The binder covers a stretch of helix on its target, where small nonpolar side chains lie between charged ones, and reaches onto the neighbouring loops. The target is an RNA 2',3'-cyclic phosphodiesterase from Burkholderiales, and the binder is a 63-residue minibinder that meets it mainly through its strands.

Target sequence: MSAHAPLAPPTQRLFLALWPDDRIRVQIAAHADDWRWPHECARYSPQDWHVTLHFLGNVDADRVPDIATAADLPCPPFELVLDQPQLWPRGLAVLCTTQLPPELRALHARLGQALRGLGLPLETRPYQAHVTLARHAAAASPPAVAAPVVWPVRGFALVASSRDKAQRYRVLRQYGG

Starting binder sequence: MNFEEHKQLMLSKGFELVATFVNYDGNLRVRFVMLSEEGDFYWLDVTEKDGKYYPRLRKVNLR

Predicted complex (target, then binder):
């Protein structure tokens, strides 16, 4: 008896992000060194740092080519300055920006429009550009005066996440220069 | 050697200036990064206090 209900299609968990190179990772590492981290904090690996543009959630794997094509939008160069360390609810330690670049706001809006055109349900809350530094970090102490991270942005990435702790994120495609 | 001259010296040694800021003690600090010939990344803070310069060099583990 081999006939039964069709198997659920395979999915991938996707997001679009600004993905740092090692020159940016060094700056984030230096900033993170200025925090005090209690031992319970679960710090993210430098290889996992990013600024999310859009979280797409679990999508059918056969939709990934169309999503990757729709995300292929221009990314004119701009500078993002991450200068505001914060503790967010549910124990998140983050580094935010005090001034969202208009170019990043526009990129986020254009990508959102393209993805909604594919019928993807996207976050509706105001966009807050940030890097997550740690979880379980409610007792962490941010520096009083933050060394800024200066990020000349030239592109963004489509990224898949997994439950594999050895490779939490996998860059599927990069866009821009 | 003044602060600007120290800054130029670090640039000549392959460090790249990435930030200038004032720390919580009111002292000027500049931050550089450098990729060594062996492929290791370093960051260097140089803090100016009372006309003197205090470097702090750290190797960065990015693995």
């Amino acid at each position: 008896m081999s006939a039964h209900a069709p198997l659920a299609p395979p999915t991938q968990r996707l997001f679009l992000a600004l993905w740092p190179d090692d020159r940016i990772r060094v700056q984030i590492a230096a900033h993170a060194d200025d925090w005090r981290w209690p031992h319970e904090c679960a710090r993210y690996s430098p290889q996992d740092w990013h600024v999310t543009l859009h979280f797409l959630g679990n999508v059918d794997a056969d939709r990934v080519p169309d999503i990757a094509t729709a995300a292929d939008l221009p990314c004119p160069p701009f500078e993002l300055v991450l200068d505001q360390p914060q503790l967010w609810p549910r124990g998140l330690a983050v580094l935010c920006t005090t001034q969202l670049p208009p170019e990043l706001r526009a990129l986020h809006a254009r990508l959102g429009q393209a993805l909604r055109g594919l019928g993807l349900p996207l976050e509706t809350r105001p966009y807050q550009a940030h890097v997550t530094l740690a979880r379980h970090a409610a007792a962490a102490s941010p520096p009083a005066v933050a060394a800024p991270v200066v990020w000349p942005v030239r592109g963004f990435a489509l990224v898949a996440s997994s439950r594999d702790k050895a490779q939490r994120y996998r860059v599927l495609r990069q866009y821009g220069g | 050697m003044n602060f600007e001259e120290h800054k130029q010296l670090m640039l000549s040694k392959g460090f790249e200036l990435v930030a200038t800021f004032v720390n919580y003690d009111g002292n000027l600090r500049v931050r550089f990064v450098m990729l060594s010939e062996e492929g290791d990344f370093y960051w260097l803070d140089v803090t100016e206090k009372d006309g003197k310069y205090y470097p702090r060099l750290r190797k960065v583990n990015l693995r």

All complexes here are computer models, and every binding outcome is predicted from them rather than measured. Each trial makes substitutions in the template, meaning the best design so far, and is judged against it.

## Trial 1: F21L/Y42R

Binder Phe21, on the first strand, rests on target Ala147 and Pro148, while binder Tyr42 grazes target Val26. Does F21L/Y42R enhance affinity, reduce it or leave it alone?

It is predicted to reduce affinity. The variant has no reliable modelled placement, so contacts cannot show which substitution is responsible.

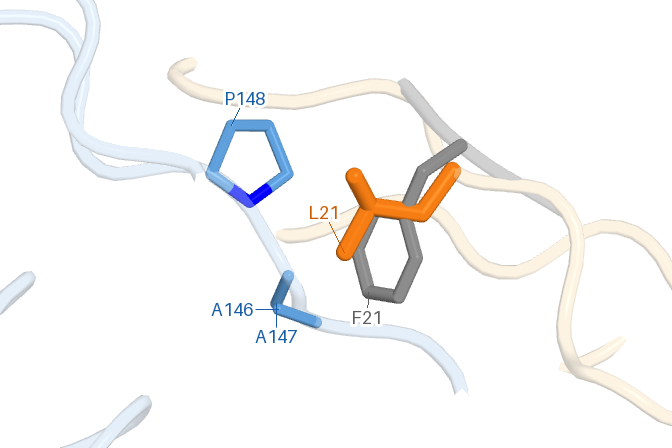
F21L is laid onto the earlier pose, with the old side chain gray, the new one orange and target Ala146, Ala147 and Pro148 blue. Dashes in these pictures mark polar contacts in a single prediction; the text counts only contacts that most of the models share.

## Trial 2: N23L/L62E

Binder Asn23 brushes target Val145, and the binder's loop residue Leu62 lies against target Asp22, Arg25 and Pro46. Should N23L/L62E keep, gain or lose binding?

It is expected to lose binding, and no dependable complex emerges. Glutamate may be repelled by target Asp22, but its effect is not isolated.

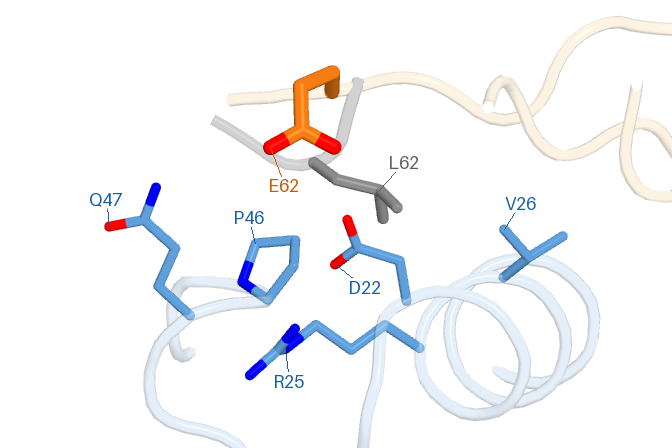
L62E is overlaid on the earlier pose near target Asp22, Arg25 and Pro46.

## Trial 3: F21Q

Is F21Q, which swaps the binder's ring on target Ala147 and Pro148 for a polar amide, a favourable change?

No, the prediction is unfavourable. The binder's placement is uncertain, so lost nonpolar contact with the target loop is only a possible reason.

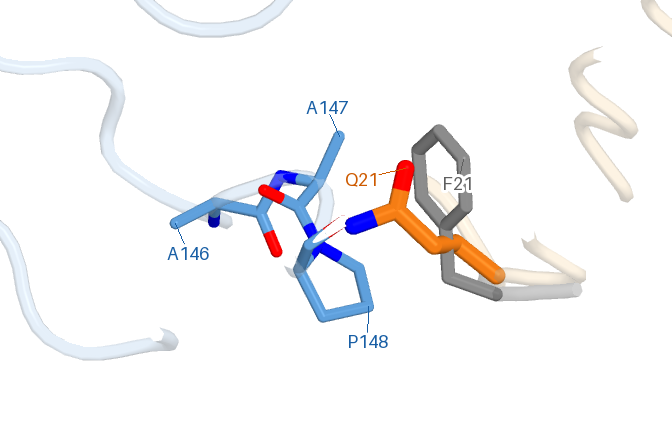
F21Q is overlaid on the earlier pose beside target Ala146, Ala147 and Pro148.

## Trial 4: F21R

F21R replaces the same ring on target Ala147 and Pro148 with a long, positive side chain. How would you classify its effect on affinity?

Predicted affinity is greatly enhanced, and this becomes the template. Arg21 lies along target Ala30, His31 and Ala147, hydrogen bonding to His31 and the backbone of Ala147 and Pro148. Nearby packing shifts, and target Asp34 gains a hydrogen bond from binder Asn23 and a salt bridge from binder Arg29. Arginine's reach and branched, hydrogen-donating tip probably let it hold helix and loop at once.

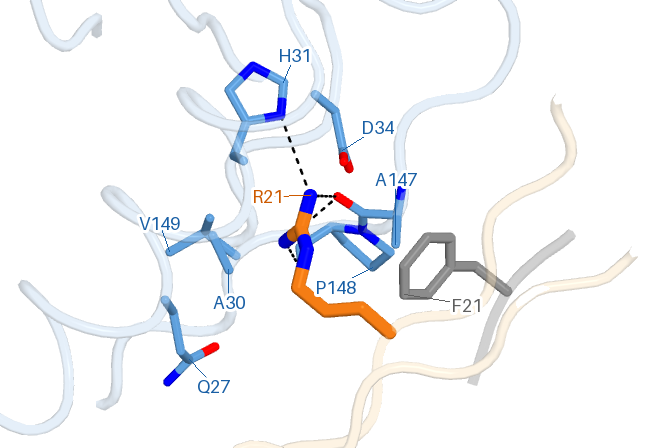
F21R appears among target Ala30, His31, Ala147 and Pro148, with the old binder laid onto the new pose.

## Trial 5: N23L/W43F

Binder Asn23 now hydrogen bonds to target Asp34, and Trp43, on the binder's third strand, covers target Ala29, Ala30 and Asp33. Will N23L/W43F keep, gain or lose binding?

A gain is predicted, and both substitutions carry forward. Leu23 leans on target Asp34, and Phe43 covers the alanines. Binder Arg21 loses its hydrogen bond to target His31, and binder Arg29 its salt bridge. The smaller ring may fit the helix better, though neither substitution can take the credit alone.

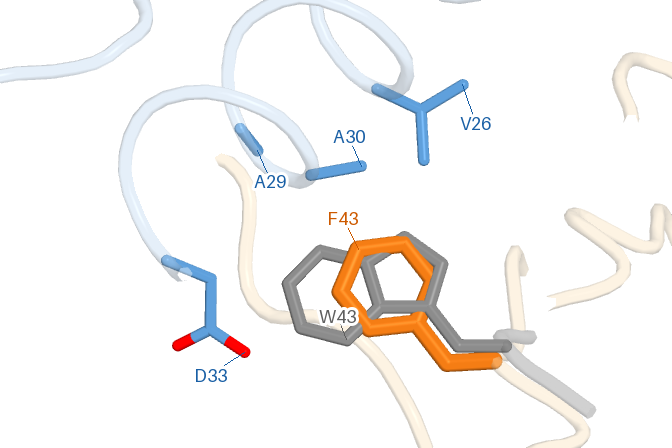
W43F is shown with target Val26, Ala29, Ala30 and Asp33.

## Trial 6: E37K

Binder Glu37 sits in a loop without lasting contact with the target. Would reversing its charge with E37K be favourable?

No, it is computed to be unfavourable. Lys37 also stays clear, while binder Arg21 gains a hydrogen bond to the backbone of target Pro148 and binder Arg29 pairs with target Asp34. These contacts do not explain the decline.

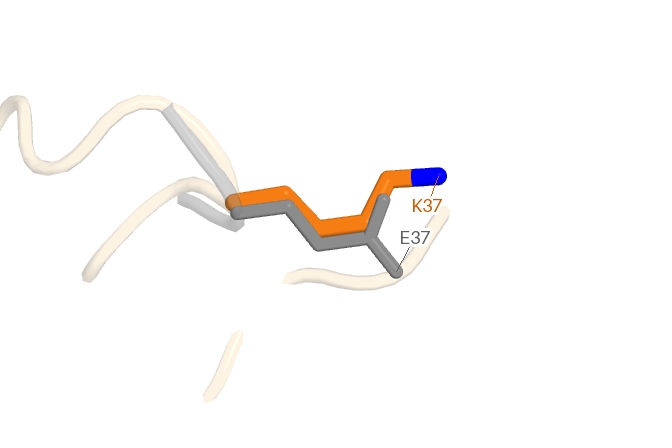
E37K is shown with no target residue near enough to draw.

## Trial 7: F41I/L62M

Binder Phe41 presses against target Asp22, Arg23 and Val26. Binder Leu62 touches target Asp22, Arg25 and Val26, and its backbone hydrogen bonds to target Gln47. Is F41I/L62M affinity-enhancing, affinity-reducing or neutral?

Predicted affinity falls sharply, and the variant finds no convincing placement. Both replacements are hydrophobic, so shape probably matters at one or both positions.

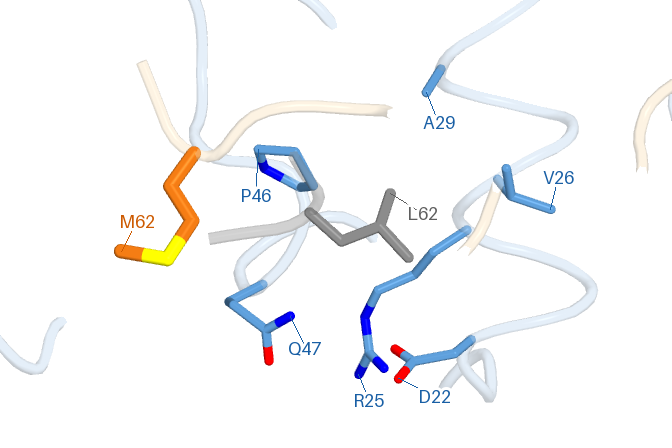
L62M is laid onto the earlier pose near target Asp22, Arg25, Val26 and Gln47.

## Trial 8: F41Y

F41Y adds a hydroxyl to the binder's ring against target Asp22, Arg23 and Val26. Is binding kept, gained or lost?

It is expected to be kept, and the template retains Phe41. Tyr41 touches the same residues, suggesting that the ring does the work and these partly polar surroundings tolerate a hydroxyl.

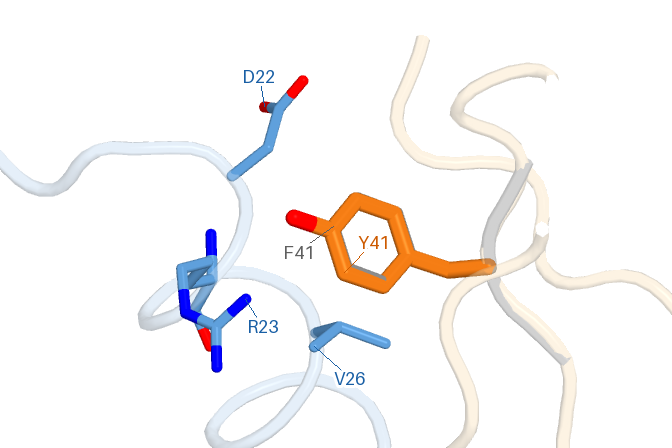
F41Y is shown beside target Asp22, Arg23 and Val26.

## Trial 9: F43Y

Binder Phe43 lies over target Ala29 and Ala30. Is adding a hydroxyl here, with F43Y, favourable?

No, it is predicted to be strongly unfavourable. Tyr43 contacts target Val26 and Ala30 and hydrogen bonds to their backbone, but leaves Ala29. A helix backbone generally has hydrogen-bond partners already, so the new bonds may not repay the cost of burying a hydroxyl.

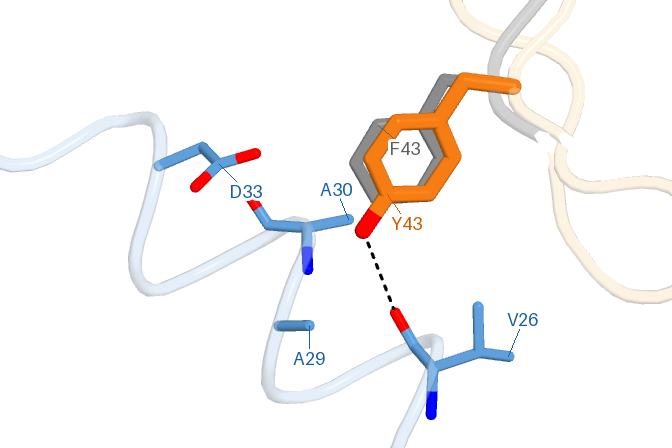
F43Y is shown against target Val26, Ala29, Ala30 and Asp33.

## Trial 10: L23M

Binder Leu23 rests against target Asp34. Does L23M raise affinity, lower it or make no difference?

It lowers the computed affinity. Met23 still touches Asp34, so the contacts offer no explanation, although a more flexible side chain may cost more to hold still.

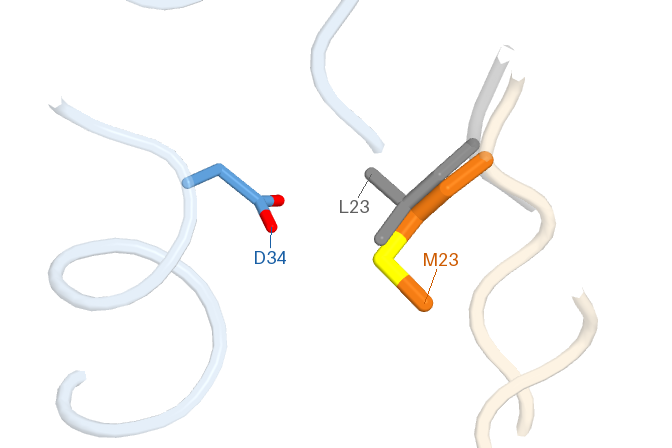
L23M is shown next to target Asp34.

## Trial 11: R21L

In this template, binder Arg21 touches target Ala30, His31 and Ala147, with a salt bridge to Asp34 and a hydrogen bond to the Ala147 backbone. Would R21L keep, gain or lose binding?

The model predicts a loss. Leu21 reaches only Ala147, and binder Ala19 leaves target Gln27, though binder Arg29 pairs with target Asp34. Leucine seems too short to span helix and loop, and its side chain cannot replace the polar bonds.

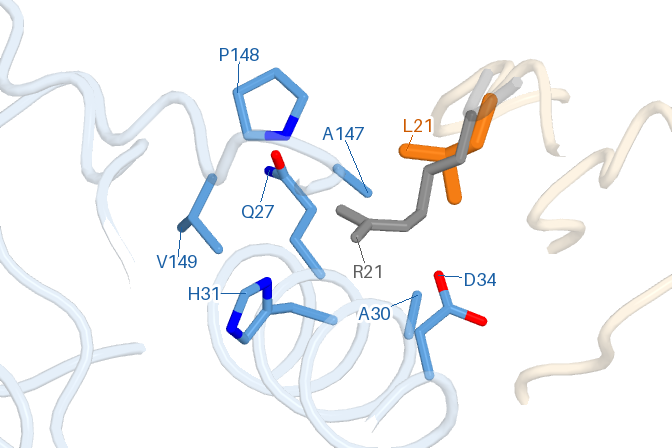
R21L is shown among target Ala30, His31, Asp34 and Ala147.

## Trial 12: R31K

Binder Arg31, on the second strand, forms a salt bridge with target Asp33. Is the charge-preserving R31K favourable?

Yes, the prediction is favourable, and Lys31 joins the template. It rests on target Ala30 and pairs with both Asp33 and Asp34. Binder Arg21 regains its hydrogen bond to target His31, and binder Phe43 reaches target Asp33, although binder Asp45 now lies near that like charge. Lysine's compact tip may fit better between the adjacent aspartates.

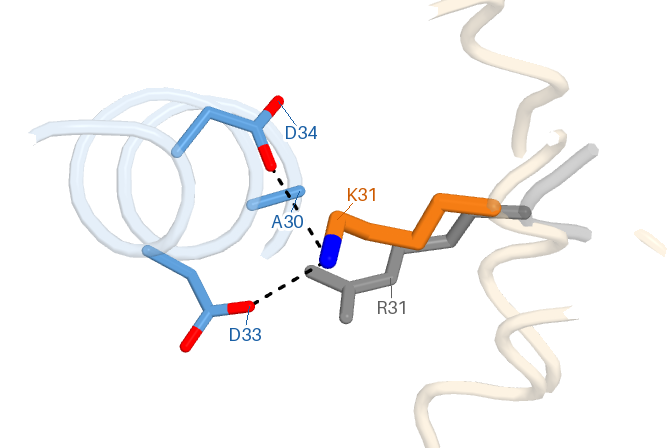
R31K is shown with target Ala30, Asp33 and Asp34.

## Trial 13: L35Q

Binder Leu35 only skims target Arg23. Would you call L35Q affinity-enhancing, affinity-reducing or neutral?

It is modelled as neutral and is not carried forward. Gln35 hydrogen bonds to target Arg23, which binder Val18 now touches too. The new bond may do little more than replace bonds to water.

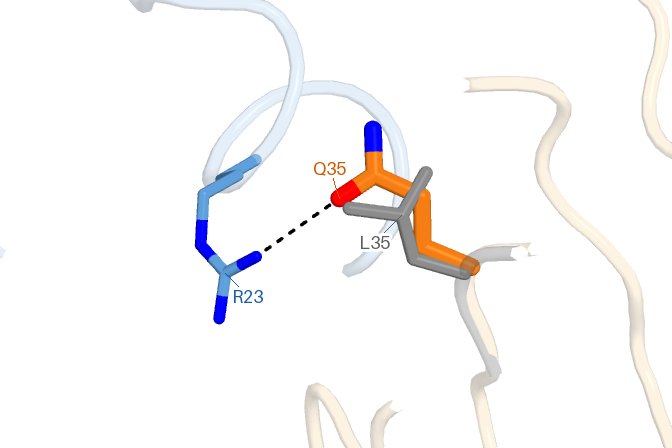
L35Q is shown beside target Arg23.

## Trial 14: R21K/D45A

Binder Arg21 links target Ala30, His31 and Asp34 to the backbone of Ala147 and Pro148, while binder Asp45 sits near negative target Asp33. Does R21K/D45A keep, gain or lose binding?

It is predicted to lose binding. Ala45 removes the like-charge encounter, and binder Lys31 gains a hydrogen bond to the backbone of target Ala30. Lys21 touches target Gln27 and Ala147 and bonds to the Pro148 backbone, but gives up Ala30, His31 and Asp34. Losing arginine's network is a plausible cause, though neither substitution is tested alone.

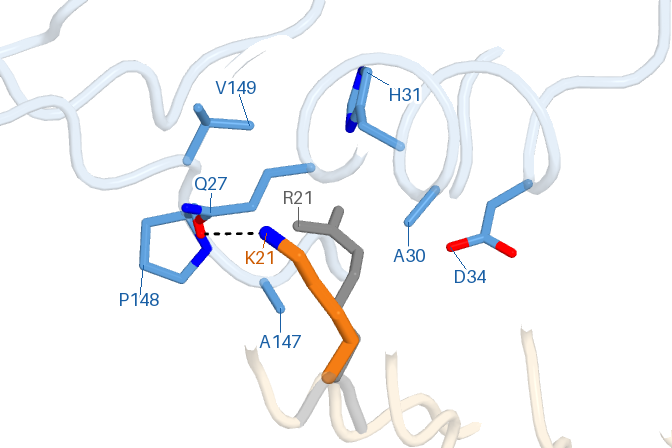
R21K is shown among target Gln27, His31, Asp34, Ala147 and Pro148.

## Trial 15: L23I/L28K

Binder Leu23 contacts target Asp34, whereas binder Leu28 has no regular partner on the target. Is L23I/L28K a favourable change?

It is predicted to be neither favourable nor harmful, so the template stands. Ile23 keeps the contact and Lys28 remains unengaged, which probably explains why little changes.

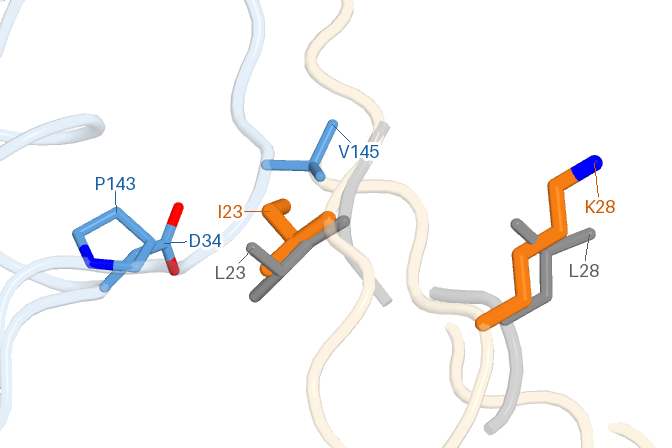
L23I/L28K is shown with target Asp34, Pro143 and Val145.

## Trial 16: V22F

Binder Val22 makes glancing contact with target Val145 and Ala147. Does the bulkier V22F enhance affinity, reduce it or neither?

Computed affinity is about the same, and Val22 stays. Phe22 merely brushes Ala147, so the added bulk apparently finds little to cover.

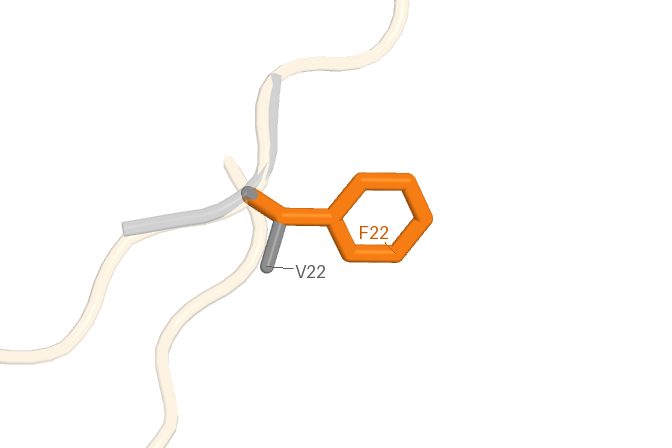
V22F is shown without target residues, as none lies close enough to draw.

## Trial 17: E16Q/F41L

Binder Glu16 forms a salt bridge with target Arg23, and binder Phe41 covers target Asp22, Arg23 and Val26. Should E16Q/F41L keep, gain or lose binding?

A large loss is predicted, with no trustworthy arrangement of the complex. Removing both a charge and a ring may loosen the hold around Arg23, but their shares cannot be separated.

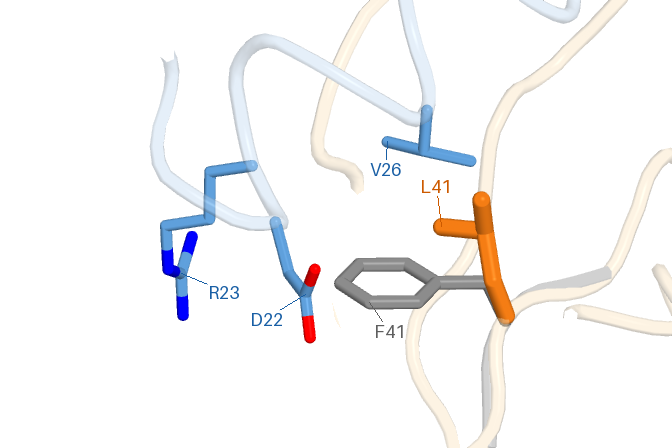
F41L is laid onto the earlier pose beside target Asp22, Arg23 and Val26.

## What the target wants

The best design is the template from trial 12, carrying F21R/N23L/R31K/W43F. It is predicted to bind far better than the starting design, and its interface is modelled with confidence.

Final binder sequence: MNFEEHKQLMLSKGFELVATRVLYDGNLRVKFVMLSEEGDFYFLDVTEKDGKYYPRLRKVNLR

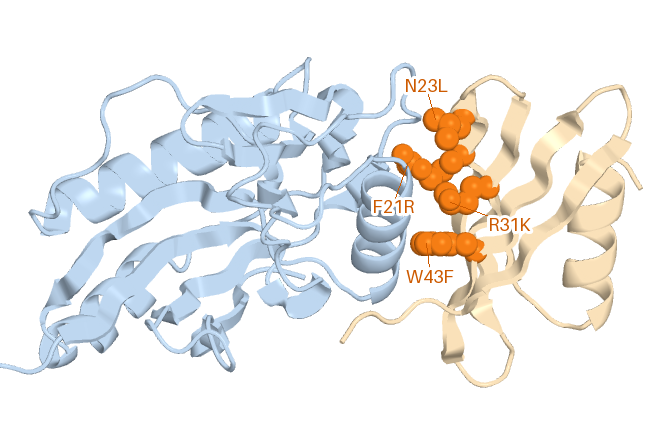
The final complex shows the target in pale blue and the binder in pale orange, with side chains that differ from the start as orange spheres.

The predictions most clearly favour arginine at binder position 21, joining the target helix at His31 and Asp34 to the loop backbone at Ala147 and Pro148. They also prefer lysine to arginine at position 31. Binder Lys31, Arg29 and Arg58 together meet the acidic patch of target Asp33 and Asp34, while binder Glu16 pairs with target Arg23.

Along the helix, the models favour aromatic rings: phenylalanine at binder position 43, over target Ala29 and Ala30, and phenylalanine or tyrosine at 41. Binder Val33, Val60 and Leu62 add nonpolar cover around target Val26. Binder position 23 suits leucine, and apparently isoleucine, better than methionine.

The predictions argue against tyrosine at 43, lysine at 37 and shorter side chains at 21. They also suggest keeping binder Glu16, Leu62 and the ring at 41, though that evidence comes from paired substitutions.